Mutations in a minibinder against a WXG100 family protein

The target was a WXG100 family type VII secretion target from Nocardioidaceae.

Target sequence: MYGDTRVIRGLARRMRDQADDLRGEADRLVGEAEAVWWTGWAADAVRSRARDRGAGLRRTAALHDDAASALEQHADEVDRLKELISWLERRARSLVASARDRLADLGGRLLAGVSGLVPDPLDQLLDRFVPPPSGDRDWLTVELPGLGS

Starting binder sequence: DDDEKRYKIIIAAAFISFYNALKGLKKGGFEKFDEKVFKKLAKLMKEAAENLSDDDTSFYSSLFIKLLGLLDDDDDDDDDEEFEKILRKALK

Computed backbone of the complex, before any changes:
Amino acid sequence: MYGDTRVIRGLARRMRDQADDLRGEADRLVGEAEAVWWTGWAADAVRSRARDRGAGLRRTAALHDDAASALEQHADEVDRLKELISWLERRARSLVASARDRLADLGGRLLAGVSGLVPDPLDQLLDRFVPPPSGDRDWLTVELPGLGS
Amino acid sequence: DDDEKRYKIIIAAAFISFYNALKGLKKGGFEKFDEKVFKKLAKLMKEAAENLSDDDTSFYSSLFIKLLGLLDDDDDDDDDEEFEKILRKALK
């Protein structure tokens, strides 16, 4: 089972928005401390503390961006998986339909008296295929001749 | 005073953001590759806690414990136990 990629991308967007808020606070803290007009040890301590907190906030923002990127990559992988499953379903349906048409033609010829006709074992295999439910991840484990080429 | 409160609120929002992402992954389905992303985010949350533990370590620890409790209330006990272990490591 795999998640809705719109939900996953929404989570990533919120993580990036939080990163922007963290950077905005870092800018505000550092800017206010740098605007301090007096000098000496006390002013240096205020600026040093603000720079340290700003750096921490910026590192945390980068971690939020990293998390967002991981979520986006995951969403891309899920989308590729869904596309592959959809392709496998269409390909399998086409293969089975063609096999069943060939078997029906064979049956008609046998009923008309044509002798020496033997079903293709490949067509018989395809005719017996029981598909997973539509969109099911079990499609990724389906083994059919002509699938995945 | 008000600046200190703002700083703490933004820190809490940052951890809640990670928590919401982890909870969203659990609710959105859980596969082996979902587990990989979940563990990556939990590791990033731990790193964020380490970056932000200045003079107020007990506040961050309490926040993590509360977030663990909220995730533990979900019906998926095996995933909750794995998540709980990861977050406990992040608090230590």

All structures and binding outcomes here were computed, and none was measured.

Round 1 combined E4→Q and L25→M, which were predicted to be strongly detrimental to binding. In the starting design, the initial reference, E4 of the binder's first helix formed salt bridges with target R49 and R53, and L25 packed against target L71. Glutamine removed the charge needed for those bridges, but the variant could not be docked reliably, and either mutation could have been responsible.

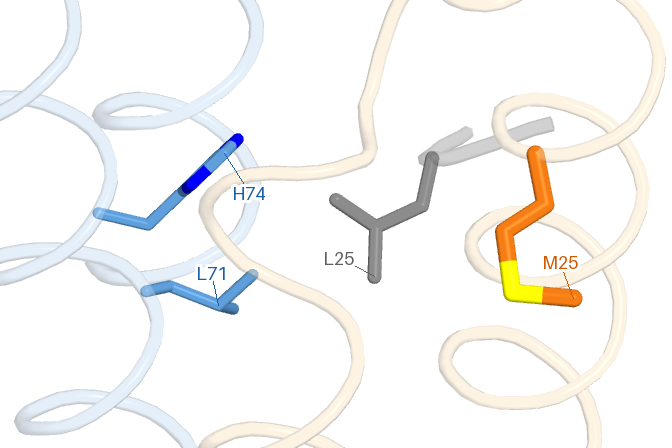
L25→M laid onto the earlier pose near target L71 and H74, with the old side chain gray, the new one orange and target residues blue. Here and below, any dashes link polar atoms that lie close in one sampled model; the description keeps to bonds found in a majority of the models.

With I10→L and L25→V in round 2, the binder's predicted hold loosened sharply. I10 had rested against target E25, and L25 against target L71. Both replacements kept hydrophobic character while altering branching, which suggested that shape mattered at one or both sites, although no dependable complex was available to confirm it.

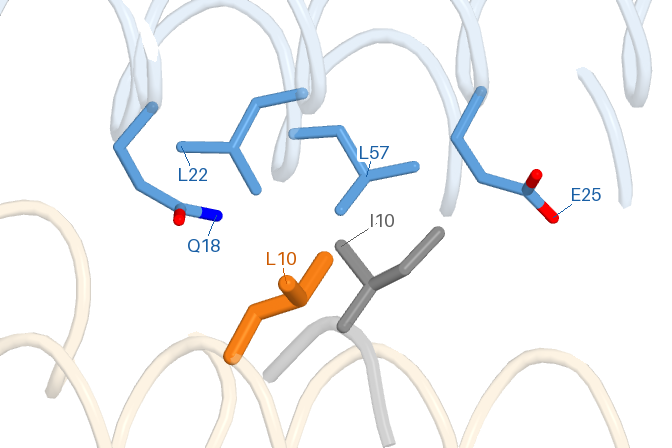
I10→L laid onto the earlier pose near target Q18, L22, E25 and L57.

Round 3 introduced A13→K into the first helix, and predicted affinity rose. Alanine and lysine alike only grazed target Q18, so the contacts did not explain the gain. This variant became the reference.

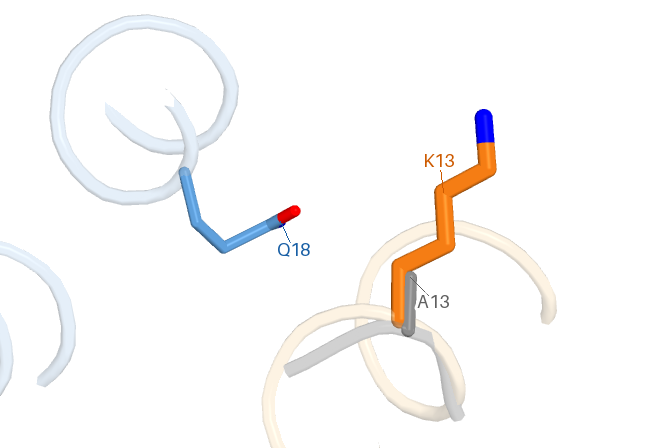
A13→K beside target Q18.

Round 4 tested K40→W and A48→N in the second helix, and the computed verdict was a loss. K40 had only brushed target A70, whereas tryptophan packed against target D66, A67 and A70. Asparagine hydrogen-bonded to and packed against target T60, which A48 had hardly reached. Elsewhere, binder E31 lost its salt bridge to target R137, and binder V37 its packing on target A70. The new contacts may have come at the expense of the surrounding fit.

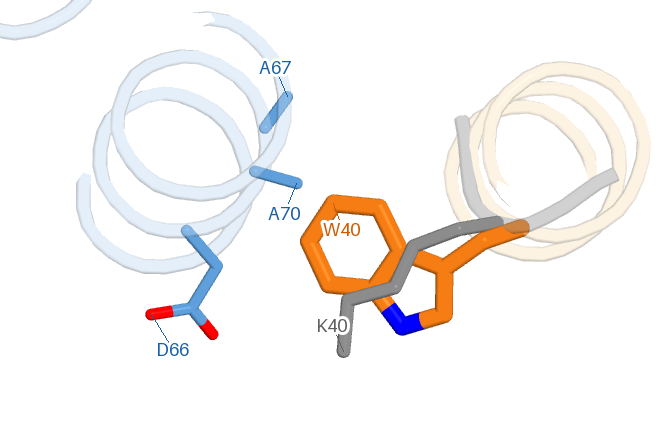
K40→W beside target D66, A67 and A70.

Round 5 made a single change, F18→Y, and the outcome was a steep decline in predicted binding. F18, in the first helix, had packed against target M15, L63, H64 and A67. Tyrosine gave up the L63 packing and hydrogen-bonded to the target backbone at L63 and H64. This largely nonpolar site appeared to accommodate the extra hydroxyl poorly, even with partners available for it.

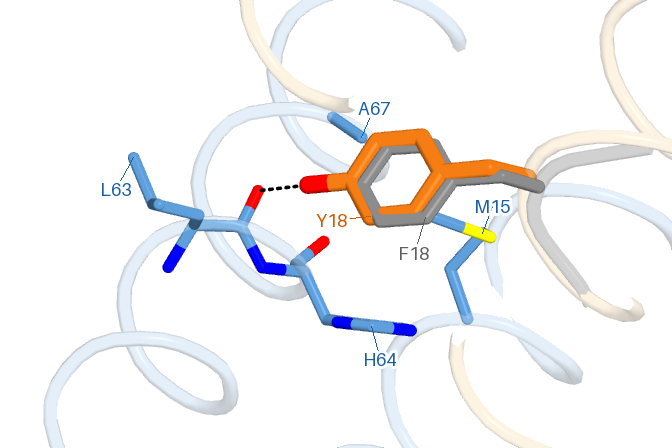
F18→Y among target M15, L63, H64 and A67.

According to the structural model, R6→F with K13→S in round 6 greatly decreased binding. R6 had lain against target E25 and R28, forming a salt bridge with E25 despite the nearby like charge of R28. Phenylalanine could not supply that bridge, and serine removed the lysine that had helped in round 3. The variant's placement was too uncertain to separate these effects.

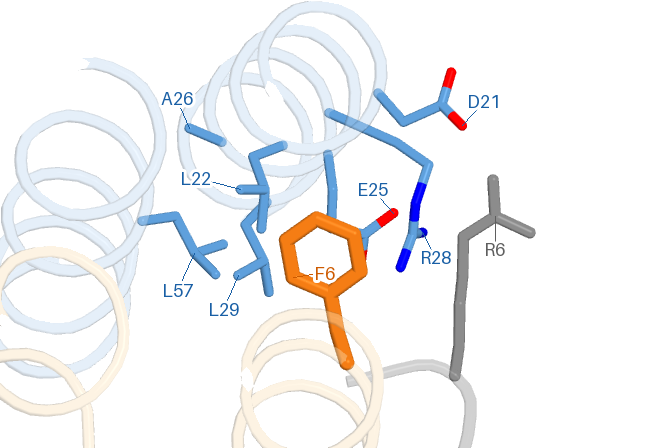
R6→F laid onto the earlier pose near target D21, L22, E25, R28 and L29.

In round 7, D3→A and F33→S were together predicted to be beneficial. D3 had formed a salt bridge with target R28 but sat close to the like-charged target E32. Alanine only skimmed target L29 and E32, and binder R6 gained a salt bridge to E32, so relief of charge repulsion was a plausible contribution. In the second helix, serine traded the packing of F33 on target H74 and L81 for marginal contact with target Y2, H74 and R137. Binder Y7 and F18 also lost packing on target L29 and A67, respectively. Neither mutation could be credited alone, and both entered the reference.

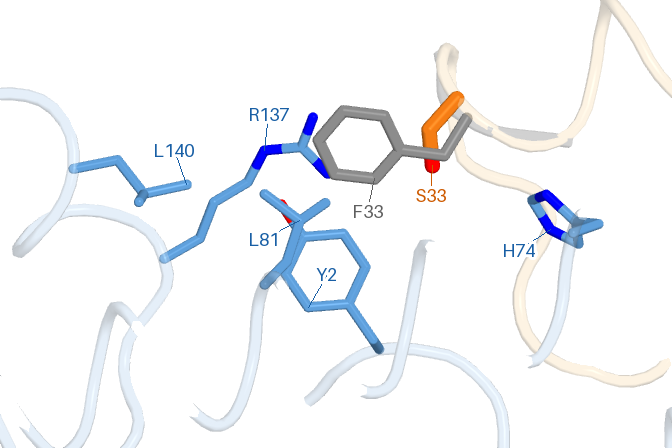
F33→S near target Y2, H74, L81 and R137.

With K13→E and F18→V in round 8, the modelled hold weakened considerably. Position 13 reversed its charge but remained at the fringe of target Q18. The smaller valine kept contact with target M15 and H64 but not L63. Binder E4 also lost its bridge to target R49, and binder V37 and E47 their packing on target A70 and L63, respectively. An underfilled site at position 18 was one possible cause, and the charge reversal another.

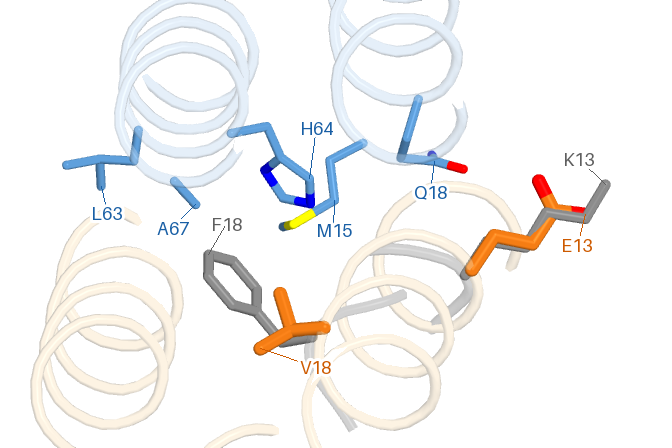
F18→V and K13→E near target M15, Q18, L63, H64 and A67.

When K13→A and E47→I were introduced in round 9, predicted affinity fell far below the reference. The first undid the gain-producing mutation of round 3. The second replaced a second-helix glutamate that packed on target L63 with a branched hydrophobic residue. Although isoleucine might seem a natural partner for leucine, the pair yielded no credible binding arrangement.

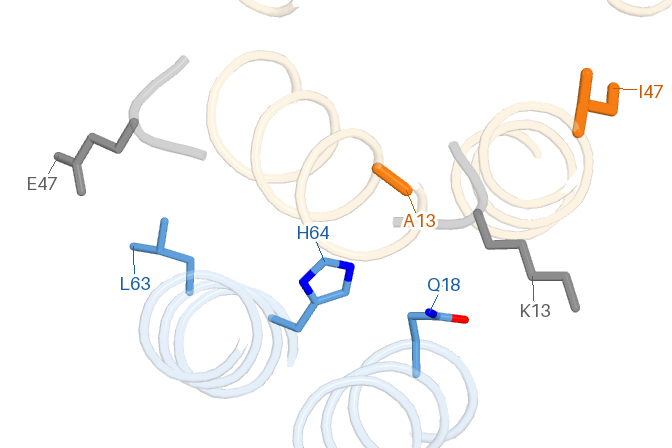
E47→I and K13→A laid onto the earlier pose near target Q18, L63 and H64.

Round 10 tested F18→M alone, and the computed verdict was a large loss. Methionine packed against target M15 and H64 but not L63, and binder V37 lost contact with target L71. Hydrophobicity alone was apparently insufficient, and a flexible chain may have filled the site less well than the flat phenyl ring.

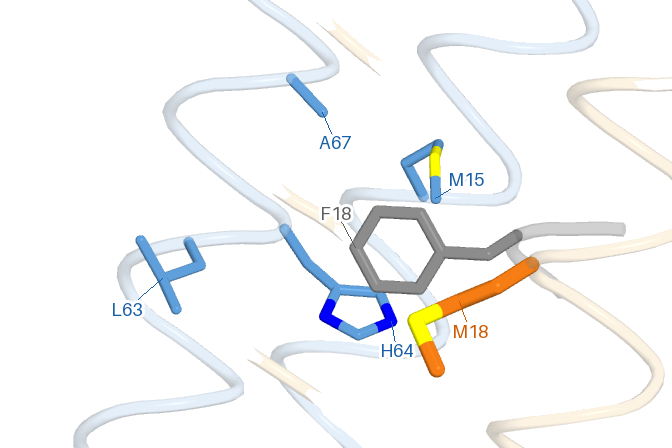
F18→M among target M15, L63, H64 and A67.

Round 11 paired F18→M with D34→N, and the outcome was a decline in predicted binding, though a smaller one than with F18→M alone. Methionine now packed only on target H64. In the second helix, asparagine preserved the hydrogen bond of D34 to target H74 and added packing there. That bond evidently did not need a negative charge, and N34 may have partly offset the methionine.

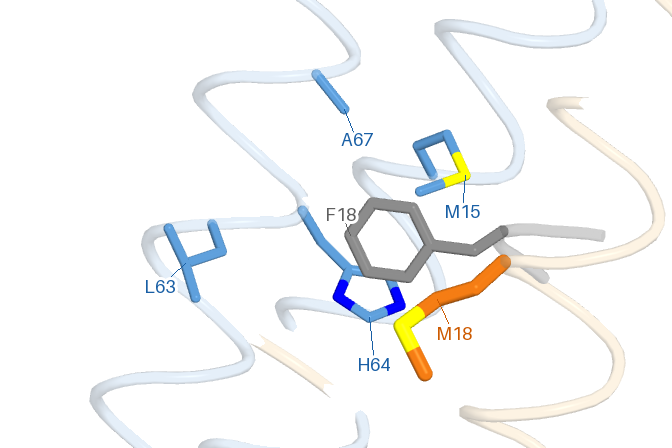
F18→M, from the variant also carrying D34→N, among target M15, L63, H64 and A67.

In round 12, the structural model indicated that A14→S and A48→M increased binding. Serine exchanged the packing of A14 on target L22 for a hydrogen bond to target Q18 and kept the backbone hydrogen bond to target H64. Methionine packed against target T60, where alanine had made only glancing contact, and binder F18 regained target A67. A small polar group and a longer nonpolar chain each seemed suited to their surroundings, but their contributions were not separated. Both were carried into the new reference.

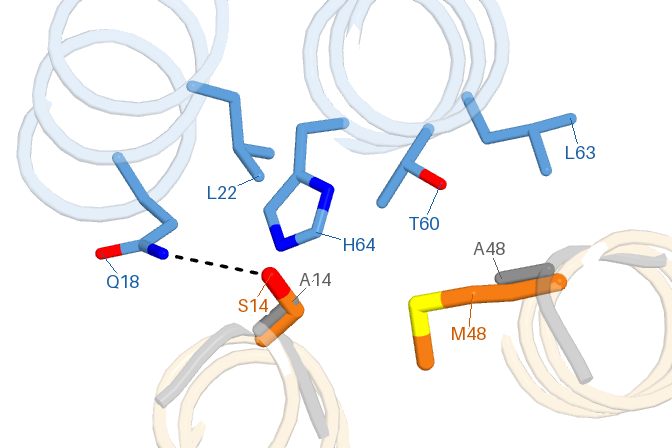
A14→S and A48→M near target Q18, L22, T60, L63 and H64.

For predicted binding, S14→A with S17→D in round 13 was highly detrimental. S14 had hydrogen-bonded to target Q18, while S17, a helical turn away, had packed on Q18 and hydrogen-bonded to target H64. No trustworthy complex emerged. Because earlier designs had docked with alanine at position 14, the new charge at 17 was the likelier cause, although it was not tested alone.

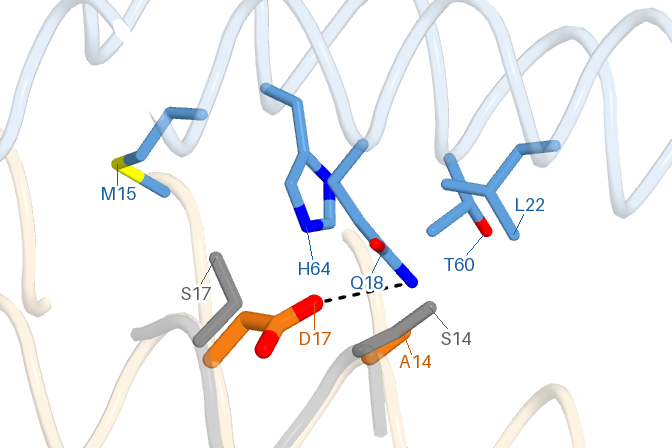
S14→A and S17→D near target M15, Q18, L22, T60 and H64.

With S17→L in round 14, the predicted hold was essentially unchanged. Leucine gave up the hydrogen bond to target H64 but packed against target R14, M15 and Q18. Binder I11 gained contact with target L57, and binder S14 bonded to H64 through its side chain instead of its backbone, while binder F18 and L25 lost target L63 and L71, respectively. Gains and losses appeared to cancel, and the reference kept S17.

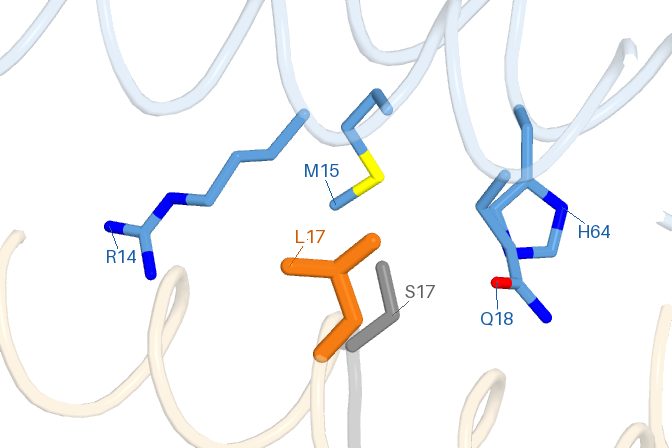
S17→L beside target R14, M15, Q18 and H64.

Round 15 introduced Y7→I and L41→K, and predicted affinity dropped steeply. Y7 had packed against target R53 and L57, and L41, in the second helix, against target A67 and L71. Losing the aromatic ring or placing a charge against that nonpolar patch could each have been costly, but the binder's position was left unresolved.

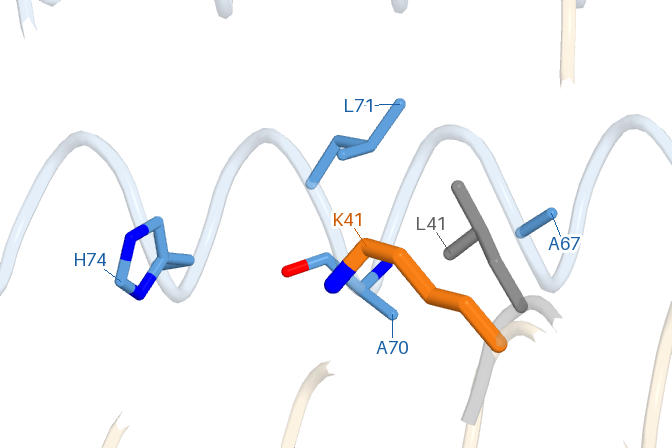
L41→K near target A67, A70, L71 and H74.

Round 16 tested S14→P with L41→F, and the computed verdict was a heavy loss. Proline removed the hydroxyl that bonded to target Q18 and may have distorted the first helix near its backbone bond to target H64. Phenylalanine may have crowded target A67 and L71. Without a reliable model of the complex, both explanations remained tentative.

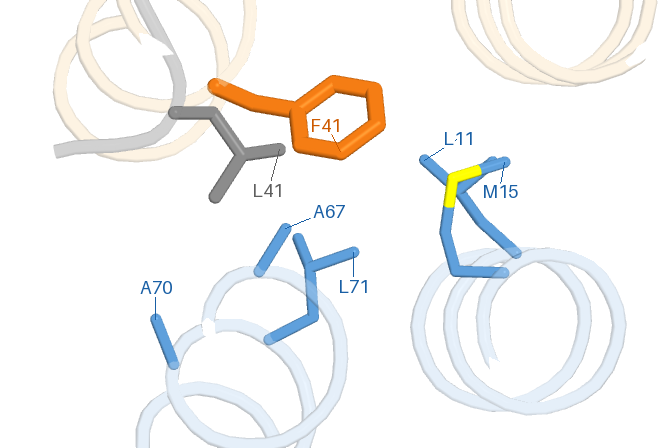
L41→F near target L11, M15, A67, A70 and L71.

Round 17 made the change Y7→F, and the outcome was no appreciable difference in predicted binding. Phenylalanine packed against target R53 and L57 as tyrosine had, suggesting that the ring made the contact and the hydroxyl was dispensable. The reference retained Y7.

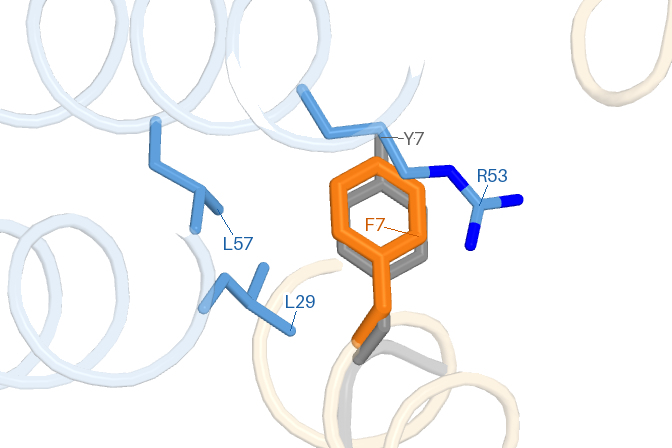
Y7→F beside target L29, R53 and L57.

According to the model, S17→P in round 18 markedly decreased binding. Proline packed on target M15 and Q18 but could not hydrogen-bond to target H64. Binder I11 gained packing on target L57 and T60, and binder S14 on Q18, whereas binder R6 lost packing on target E25, and binder I10 on target D21 and L22. Since leucine had shed the same hydrogen bond without penalty, distortion of the helix was the more likely explanation.

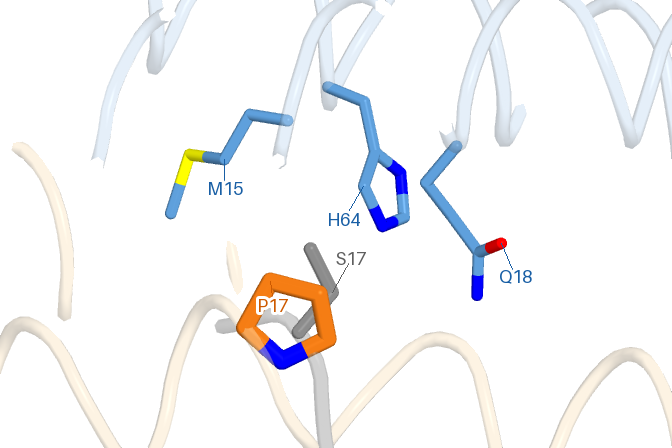
S17→P beside target M15, Q18 and H64.

The best design was the round 12 variant, carrying D3→A, A13→K, A14→S, F33→S and A48→M. Its interface was modelled with confidence, and it was predicted to bind far better than the starting design.

Final binder sequence: DDAEKRYKIIIAKSFISFYNALKGLKKGGFEKSDEKVFKKLAKLMKEMAENLSDDDTSFYSSLFIKLLGLLDDDDDDDDDEEFEKILRKALK

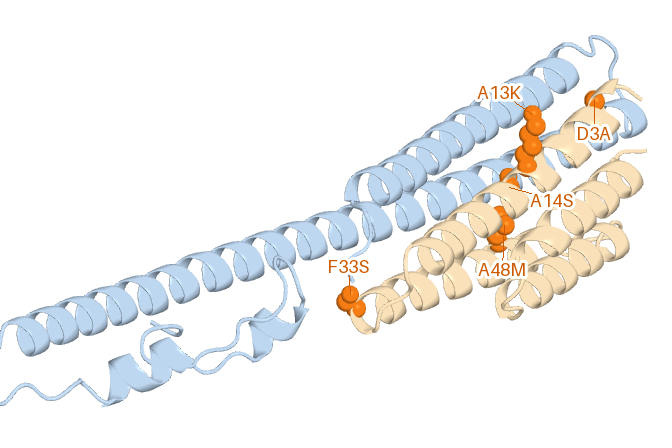
The final complex, with the target pale blue, the binder pale orange and side chains that differ from the start as orange spheres.

Overall, the predictions favored a binder presenting two helices to this target. The clearest preference was for phenylalanine at binder position 18, against target M15, L63, H64 and A67, where tyrosine and methionine each fared much worse. Lysine was preferred to alanine at 13 for reasons the contacts did not reveal. Either tyrosine or phenylalanine served at 7, against target R53 and L57, and either serine or leucine at 17.

Other preferences rested on paired mutations and were less certain. Binder E4 complemented target R49 and R53, and binder R6 complemented target E25 and E32. Binder I10, L25, L41 and M48 supplied nonpolar packing, alongside the untested V37 and L44. Serine at 14 and aspartate or asparagine at 34 provided hydrogen bonds to target Q18 and H74, respectively, and small uncharged residues suited 3 and 33. The predictions argued against proline at 17 and, more tentatively, against proline at 14, aspartate at 17, and added charge or bulk at 41.